# A nanobody interface with Streptomyces phenolic acid decarboxylase

Target, phenolic acid decarboxylase from Streptomyces (possibly a single domain): MAYYRALDEGATLRHHFRHADEEDGLWYFEAVPDRGELVVIKQVELTSAGQLHQYSWEHLEDEHGGLTDQAVDPEKDPLEPIPAGEFHQVWNR

Starting nanobody (VHH): AVQLQASGGGFVQPGGSLRLSCAASGFTLIIRAMGWFRQAPGKEREFVSAIFGRVDITYYADSVKGRFTISRDNSKNTVYLQMNSLRAEDTATYYCAANRTNLLDDESKDYWGQGTQVTVSS

Backbone model:
């Protein structure tokens, strides 16, 4: 909890990504640099059924999932970079 | 989709050591926790160890505490199980598992790897 909060409060550069899964679900990420890695600090799953599951330091996990502990690798991960506005529209829904 | 590949099993004498590895591939950002379960013939699958969070919160079954150590390599999407002071009762198929939630029981697992056999015998 304190780790992710410190990253969120201290970040000067934020990256945003979207991923469409094989079941027509959408995933959104906000990531920040930390010690040579790109760390996810906000995450959204929008299921094909329209359910929204959001994770951050304020809500790390629930029965539907949780904030990933894996680092983002833009070269290997199946992610599309997106503008911050696109992420915020989903996040602030 | 996430694929898990477990390796490192083998044949060892009592008191010996082995190190298991489990590498995740695919859309690994869905993963919240990774860990290990084991199953001996004729017995139910049981929890061994789990690790989650970027600060490496770890859990162990009572039967392995002090002998087994779980760790991970963040850059390789890989977890390890260092098994020391092995006993005959540790003989089992060891399964790597990953979950989008906390990996504390068998029923909450989203992804399972193929097992790797560990045999402890004199």
């Amino acid at each position: 909890m304190a780790y992710y909060r410190a990253l969120d409060e201290g970040a000067t550069l934020r990256h945003h990504f979207r991923h469409a899964d094989e079941e027509d679900g959408l995933w959104y990420f906000e990531a920040v640099p930390d010690r040579g890695e790109l760390v996810v600090i906000k995450q959204v799953e929008l299921t094909s059924a329209g359910q929204l599951h959001q994770y951050s330091w304020e809500h790390l996990e629930d029965e539907h999932g949780g904030l990933t502990d894996q680092a983002v690798d833009p070269e290997k991960d199946p992610l599309e970079p997106i503008p911050a506005g696109e992420f915020h529209q989903v996040w602030n829904r | 989709a996430v694929q898990l590949q477990a390796s490192g099993g083998g044949f060892v004498q009592p008191g010996g050591s082995l190190r298991l590895s489990c590498a995740a591939s695919g859309f690994t950002l869905i993963i919240r926790a990774m860990g290990w379960f084991r199953q001996a013939p004729g017995k139910e699958r049981e929890f061994v160890s789990a690790i989650f969070g970027r600060v490496d919160i770890t859990y162990y079954a009572d039967s392995v505490k002090g002998r087994f150590t779980i760790s991970r390599d963040n850059s390789k999407n890989t977890v390890y199980l260092q098994m020391n002071s092995l006993r005959a009762e540790d003989t089992a198929t060891y399964y790597c598992a990953a979950n989008r939630t906390n990996l504390l029981d068998d029923e909450s697992k989203d992804y399972w790897g193929q097992g790797t056999q560990v045999t402890v015998s004199s």

The site centers on the target loop from L60 to V72, which includes acidic E61 and D69. Around it lie target strand residues such as W27, F29, E37 and E45, and a helix bearing Y3 and Y4. Numbering is sequential along each chain, and residues belong to the nanobody unless marked as the target's.

All structures and binding outcomes here are computed predictions, not experimental measurements. Each trial is compared with the template, the best design up to that point.

## CDR1 and its neighboring loops

Trial 1 combines I31→P in CDR1 with T101→R in CDR3, and is predicted to be strongly deleterious. In the template, the I31 backbone hydrogen-bonds to target T68, and T101 rests against target G65. The variant cannot be placed reliably, so its contacts are unknown. Proline lacks an amide hydrogen and arginine needs more room than threonine, so either could be responsible.

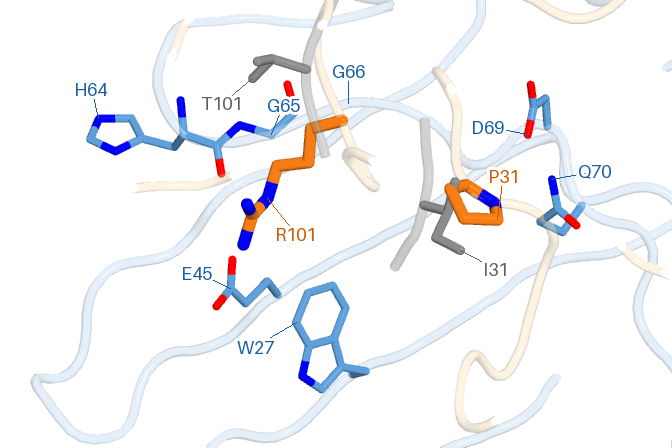
I31→P and T101→R, overlaid on the template pose near target G65, D69 and Q70, with old side chains gray, new ones orange and target residues blue. The close-ups each come from a single predicted structure, whose polar contacts are dashed; the text goes by what most predictions agree on, which may be fewer bonds.

Trial 2 makes two CDR1 swaps, T28→I and L29→Q, and the modelled interface improves. I28 settles against target Q70, which threonine only grazes. Q29 gives up leucine's packing with target Q70, V72 and L79, but stays against target F29 and T68 and adds hydrogen bonds to target D77 and the A71 backbone. These polar bonds may offset the lost hydrophobic contact, though neither swap is tested alone. Both enter the template.

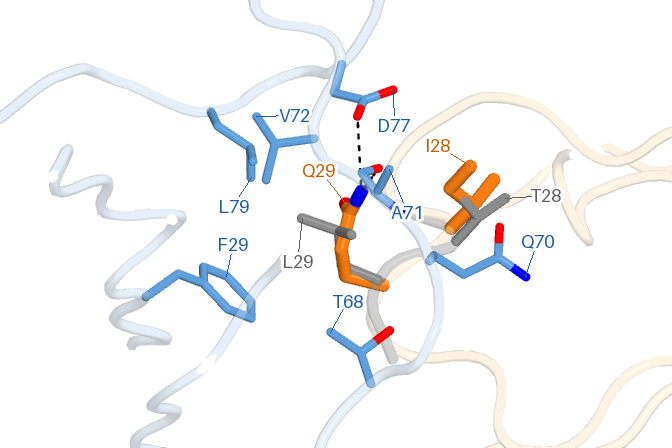
T28→I and L29→Q among target F29, T68, Q70, A71 and D77.

In trial 3, F27→H in CDR1 and R54→L in CDR2 make predicted affinity much lower. H27 retains target H19 and W27 and reaches target P78, but leaves target F29 and L79, which probably suit the more hydrophobic phenylalanine. L54 still meets target Y4 but cannot reproduce arginine's hydrogen bond to the target L67 backbone. Neither swap is kept.

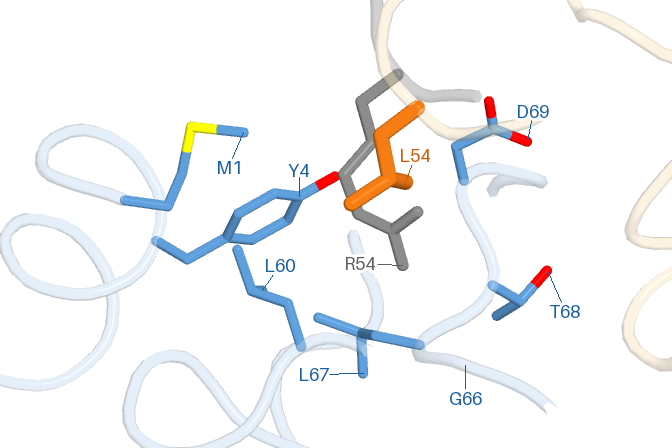
R54→L beside target Y4, L60, L67 and D69.

Trial 4 pairs the reversal I28→T with L104→Y in CDR3, and is computed to be favorable. Residue 28 lies against target Q70 either way, and neither side chain at 104 holds a steady contact, so the swapped residues' contacts do not explain the gain. Elsewhere, the I31 and G53 backbones gain hydrogen bonds to target T68 and D69, respectively, suggesting an indirect effect on how the loops sit. This variant becomes the template.

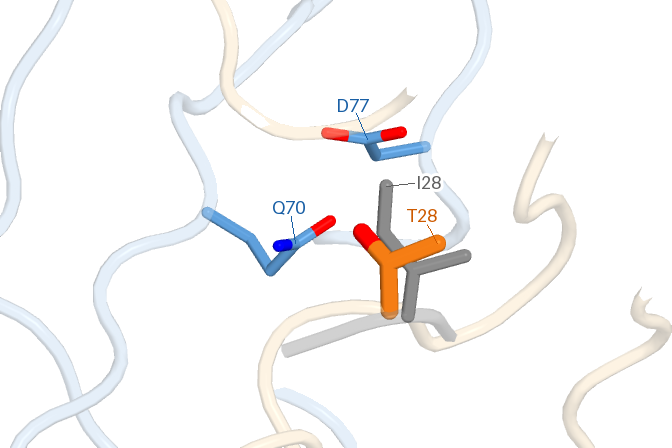
I28→T near target Q70 and D77.

Trial 5 introduces Q29→L and A33→G in CDR1 with V55→P in CDR2, a combination predicted to be beneficial. L29 trades glutamine's side-chain hydrogen bonds for renewed packing with target Q70, V72 and L79. G33 forms a backbone hydrogen bond to target D69, where alanine has no lasting contact, and P55 meets target Y3 as valine does.

In addition, I31 gains a main-chain hydrogen bond with target D69, and R54 a salt bridge with target E37, although D73 comes near that same negative charge. Removing the methyl at 33 may let CDR1 approach more closely, and proline may steady CDR2, but their contributions cannot be separated from leucine's. All three swaps are carried forward.

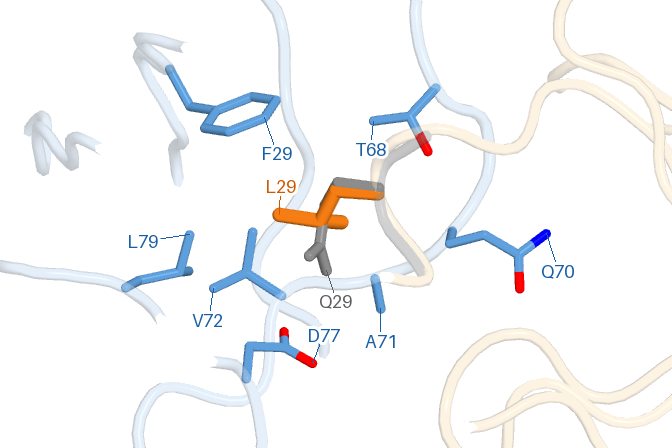
Q29→L among target F29, T68, V72, D77 and L79.

## Contacts along the target's acidic loop

Trial 6 applies G53→Y and R54→Q in CDR2 with N102→I in CDR3, and the modelled interface deteriorates sharply. Y53 loses glycine's backbone hydrogen bond to target D69, and the bonds from I31 and G33 to that residue also disappear. Neutral Q54 hydrogen-bonds to target Y4 but forfeits the salt bridge with target E37. At 102, a backbone hydrogen bond to target E61 gives way to packing. The loss of polar anchors plausibly accounts for the result, and the template stands.

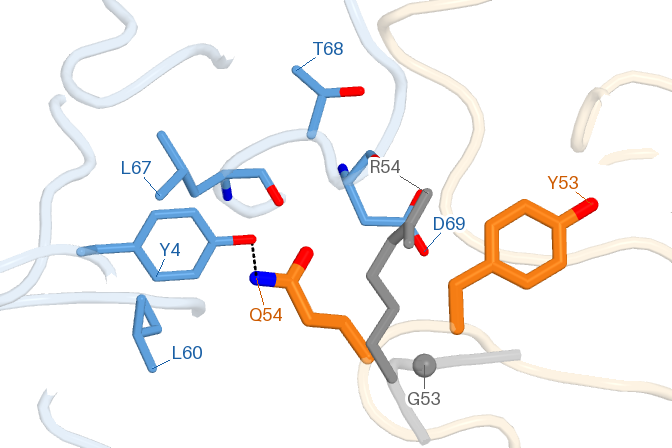
G53→Y and R54→Q near target Y4 and D69, with the template overlaid on the new pose.

Trial 7, with T28→Y in CDR1 and R100→H in CDR3, is expected to hurt substantially. Y28 makes more contact than threonine, including a hydrogen bond to target D77. H100 preserves the bonds to the backbone of target H64 and G66, but loses arginine's salt bridge with target E45 and its packing against target W27. Shorter, mostly uncharged histidine seems the likelier cause. Both swaps are dropped.

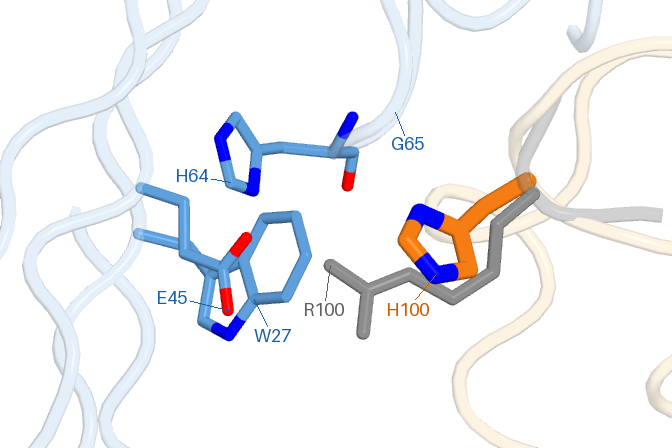
R100→H near target W27, E45, H64 and G65.

Trial 8 alters CDR1 with G26→R, L29→M and R32→Y, and is computed to be highly unfavorable. R26 gains a salt bridge with target D77, but the nanobody shifts and M29 leaves the hydrophobic patch of target F29, V72 and L79. Y32 keeps none of arginine's contacts, including the salt bridge with target E61, and I31 loses its backbone bonds to target T68 and D69. A new charge pair at the rim apparently cannot replace these central contacts. The template is unchanged.

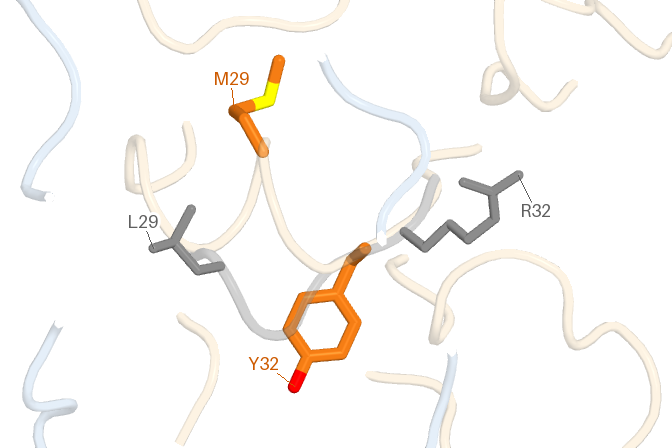
L29→M and R32→Y, with the template overlaid on the new pose.

With R32→Q in CDR1 and P55→G in CDR2, predicted affinity in trial 9 is far lower. Q32 hydrogen-bonds to the target G66 backbone but has no charge to pair with target E61. G55 loses proline's contact with target Y3 and may loosen the loop. Again the nanobody moves and the I31 backbone bonds break, so neither swap is retained.

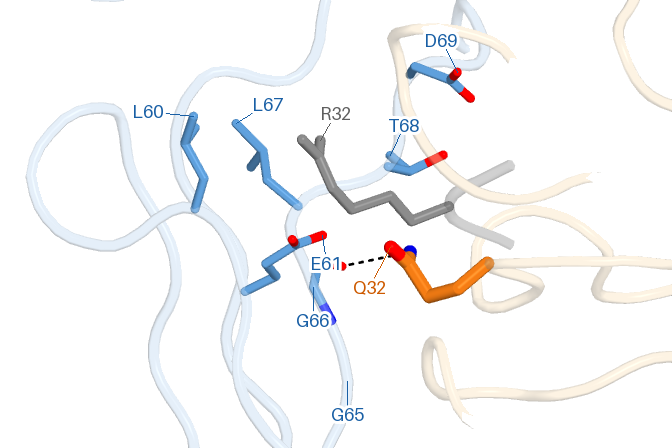
R32→Q beside target E61, G66 and L67.

## CDR2 and the surrounding interface

Trial 10 places G53→P and R54→E side by side in CDR2, and is predicted to be severely deleterious. No dependable binding geometry emerges. Judging from the template, proline could disrupt the backbone bond from residue 53 to target D69, while glutamate would put a negative charge where arginine pairs with target E37. The variant is set aside.

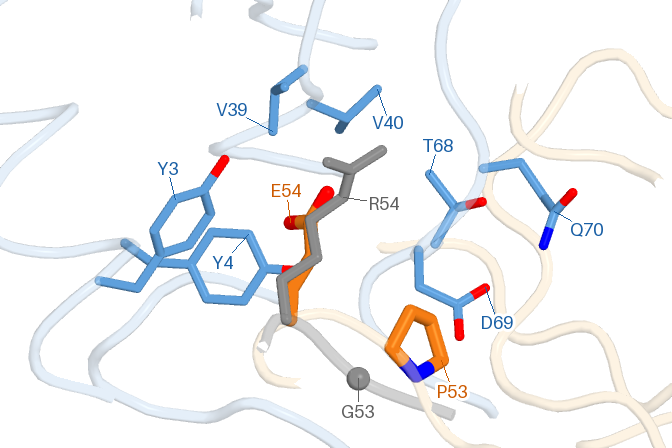
G53→P and R54→E, overlaid on the template pose near target Y3, Y4, V39 and D69.

In trial 11, T28→V in CDR1 and G53→R in CDR2 are computed to be strongly unfavorable. V28, like threonine, only skims the target. R53 keeps the backbone bond to target D69, lies against it and adds a salt bridge with target E37. However, framework R72 loses its salt bridge with target D69, and R32 its packing against target E61. The long side chain may unsettle its neighbors despite its own contacts. The template stays.

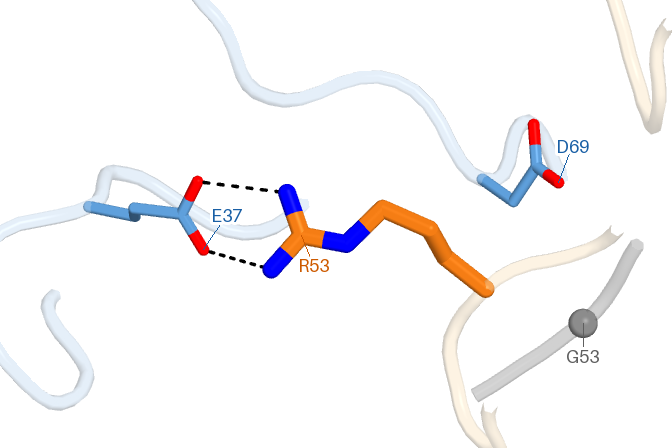
G53→R with target E37 and D69.

Trial 12 combines I30→F in CDR1 with R54→V, and the modelled interface deteriorates greatly. F30 keeps target W27 and adds target H19, but F27 loses target W27 and L29 stops packing against target T68, which suggests crowding. V54 stays against target Y3 and Y4, yet lacks the salt bridge to target E37 and the hydrogen bond to the target D69 backbone. Either swap could contribute, and both are discarded.

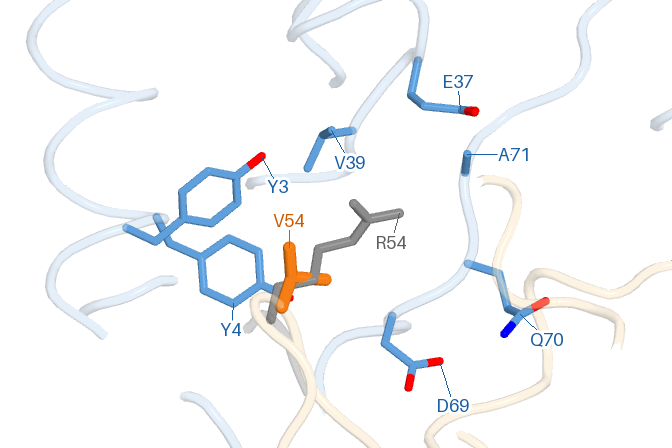
R54→V among target Y3, Y4, E37, V39 and D69.

Trial 13 makes I30→A in CDR1 with G53→S and P55→M in CDR2, which together are expected to hurt badly. A30 still touches target W27, while M55 meets target M1 and Y4 in place of Y3. S53 loses the backbone hydrogen bond to target D69, as does G33. Even a small side chain at 53 may therefore fit poorly, although the accompanying swaps leave this uncertain. None is adopted.

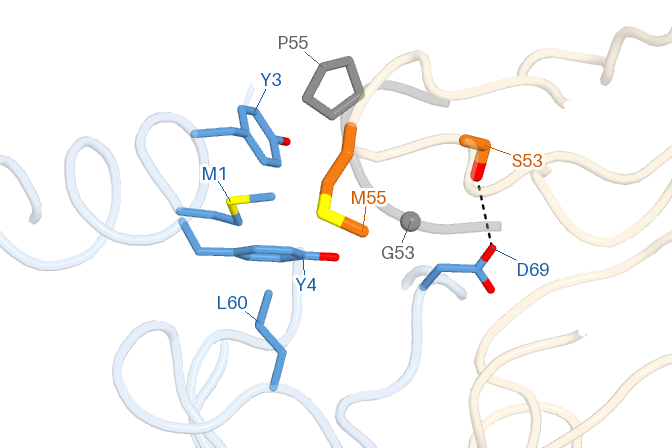
G53→S and P55→M near target M1, Y3, Y4 and D69.

## Backbone bonds and charge pairs across the loops

Trial 14 tests I31→S in CDR1 and R100→K in CDR3, and predicted affinity is much lower. The nanobody repositions, with S31 bonding to the target G66 backbone where isoleucine engages target T68, D69 and Q70. K100 keeps the positive charge but loses the salt bridge with target E45 and only brushes target H64 to G66. Arginine's reach and multiple hydrogen-bond donors may matter beyond charge, though S31 could also drive the shift. The template is retained.

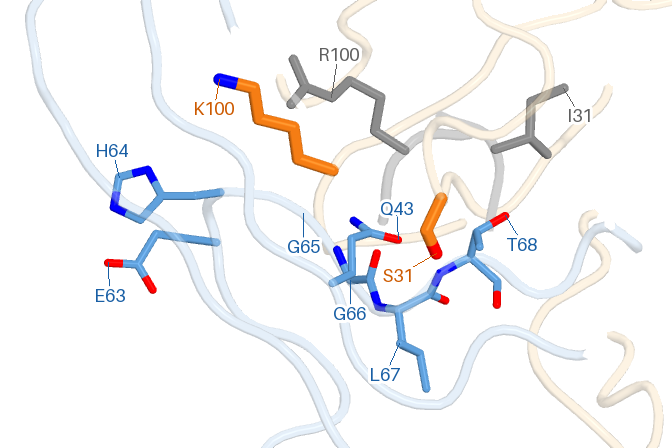
I31→S and R100→K along target E63 to T68.

In trial 15, the CDR2 swaps I51→V and G53→L are predicted to be highly deleterious. Residue 51 has no stable target contact in either form, and L53 keeps the backbone bond to target D69 while adding packing there. These contacts do not explain the drop. I31 and R32 lose packing against target Q70 and E61, respectively, so the cost may be indirect. Neither swap carries forward.

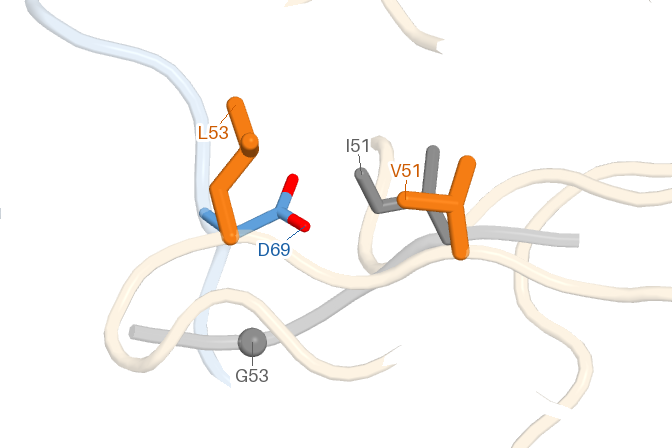
I51→V and G53→L with target D69.

Trial 16 pairs R54→S in CDR2 with L103→T in CDR3 and is computed to be unfavorable, though less so than the other trials that replace R54. S54 stays against target Y3 and Y4 and hydrogen-bonds to the latter, but loses target E37 and V39. T103 gives up leucine's contacts with target E61 and D62. New backbone bonds from framework S75 and K76 to target A71 and Q70 may soften the loss. The template holds.

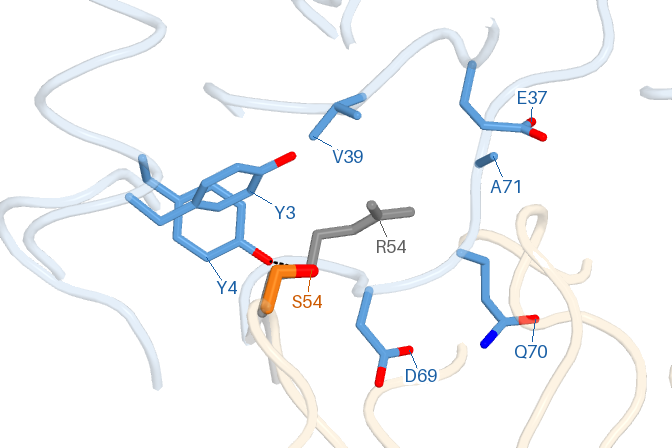
R54→S among target Y3, Y4, E37 and V39.

Trial 17 introduces R54→W in CDR2 and K109→H in CDR3, and is expected to hurt severely. The variant has no trustworthy placement from which to read contacts. Since K109 makes no steady target contact in the template, the likelier cause is bulky, neutral tryptophan, which cannot form a salt bridge with target E37. Both swaps are rejected.

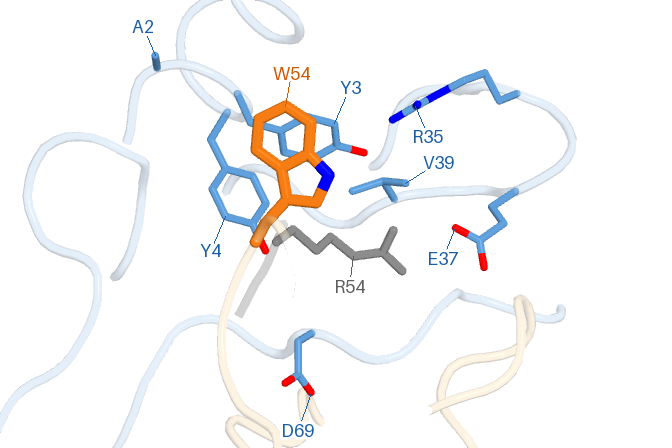
R54→W, overlaid on the template pose near target Y3, Y4, R35 and E37.

## The whole interface

The best design overall is the trial 5 variant: AVQLQASGGGFVQPGGSLRLSCAASGFTLIIRGMGWFRQAPGKEREFVSAIFGRPDITYYADSVKGRFTISRDNSKNTVYLQMNSLRAEDTATYYCAANRTNLYDDESKDYWGQGTQVTVSS

It differs from the start by A33→G, V55→P and L104→Y. Its interface is modelled with confidence and is predicted to be far more favorable than the starting one.

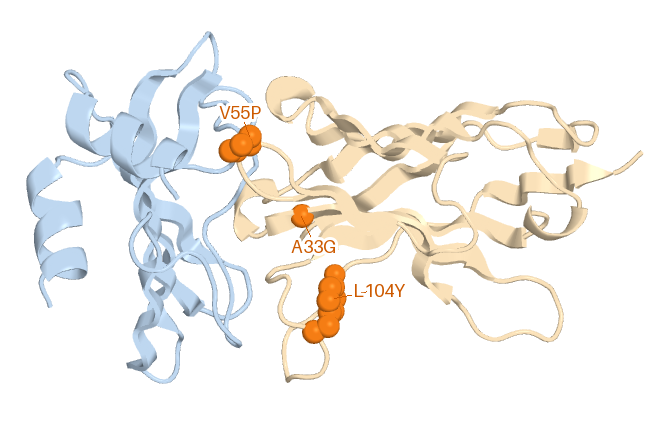
The whole complex, with the target pale blue, the nanobody pale orange and the changes A33→G, V55→P and L104→Y as orange spheres.

## What the target wants from a binder

The predictions favor a close backbone fit around target T68 and D69, supplied by I31, G33 and G53 and supported by framework R72. Three arginines meet the surrounding acids: R32 pairs with target E61, R54 with target E37 and R100 with target E45. Each also packs against the target and hydrogen-bonds to its backbone, a combination that no tested replacement reproduces.

Hydrophobic side chains are favored on the flanks, with F27 and I30 at target W27, P55 at target Y3, and L29 at target F29, V72 and L79. Glutamine at 29 also appears in an improved model, and position 28 accommodates threonine or isoleucine.

The predictions argue against adding a side chain at 53, replacing any of the three arginines, putting proline or serine at 31, or gaining rim contacts at the expense of the central loop. Because every trial combines swaps, these preferences remain inferences, best supported at 53 and 54, where many different replacements all accompany lower predicted affinity.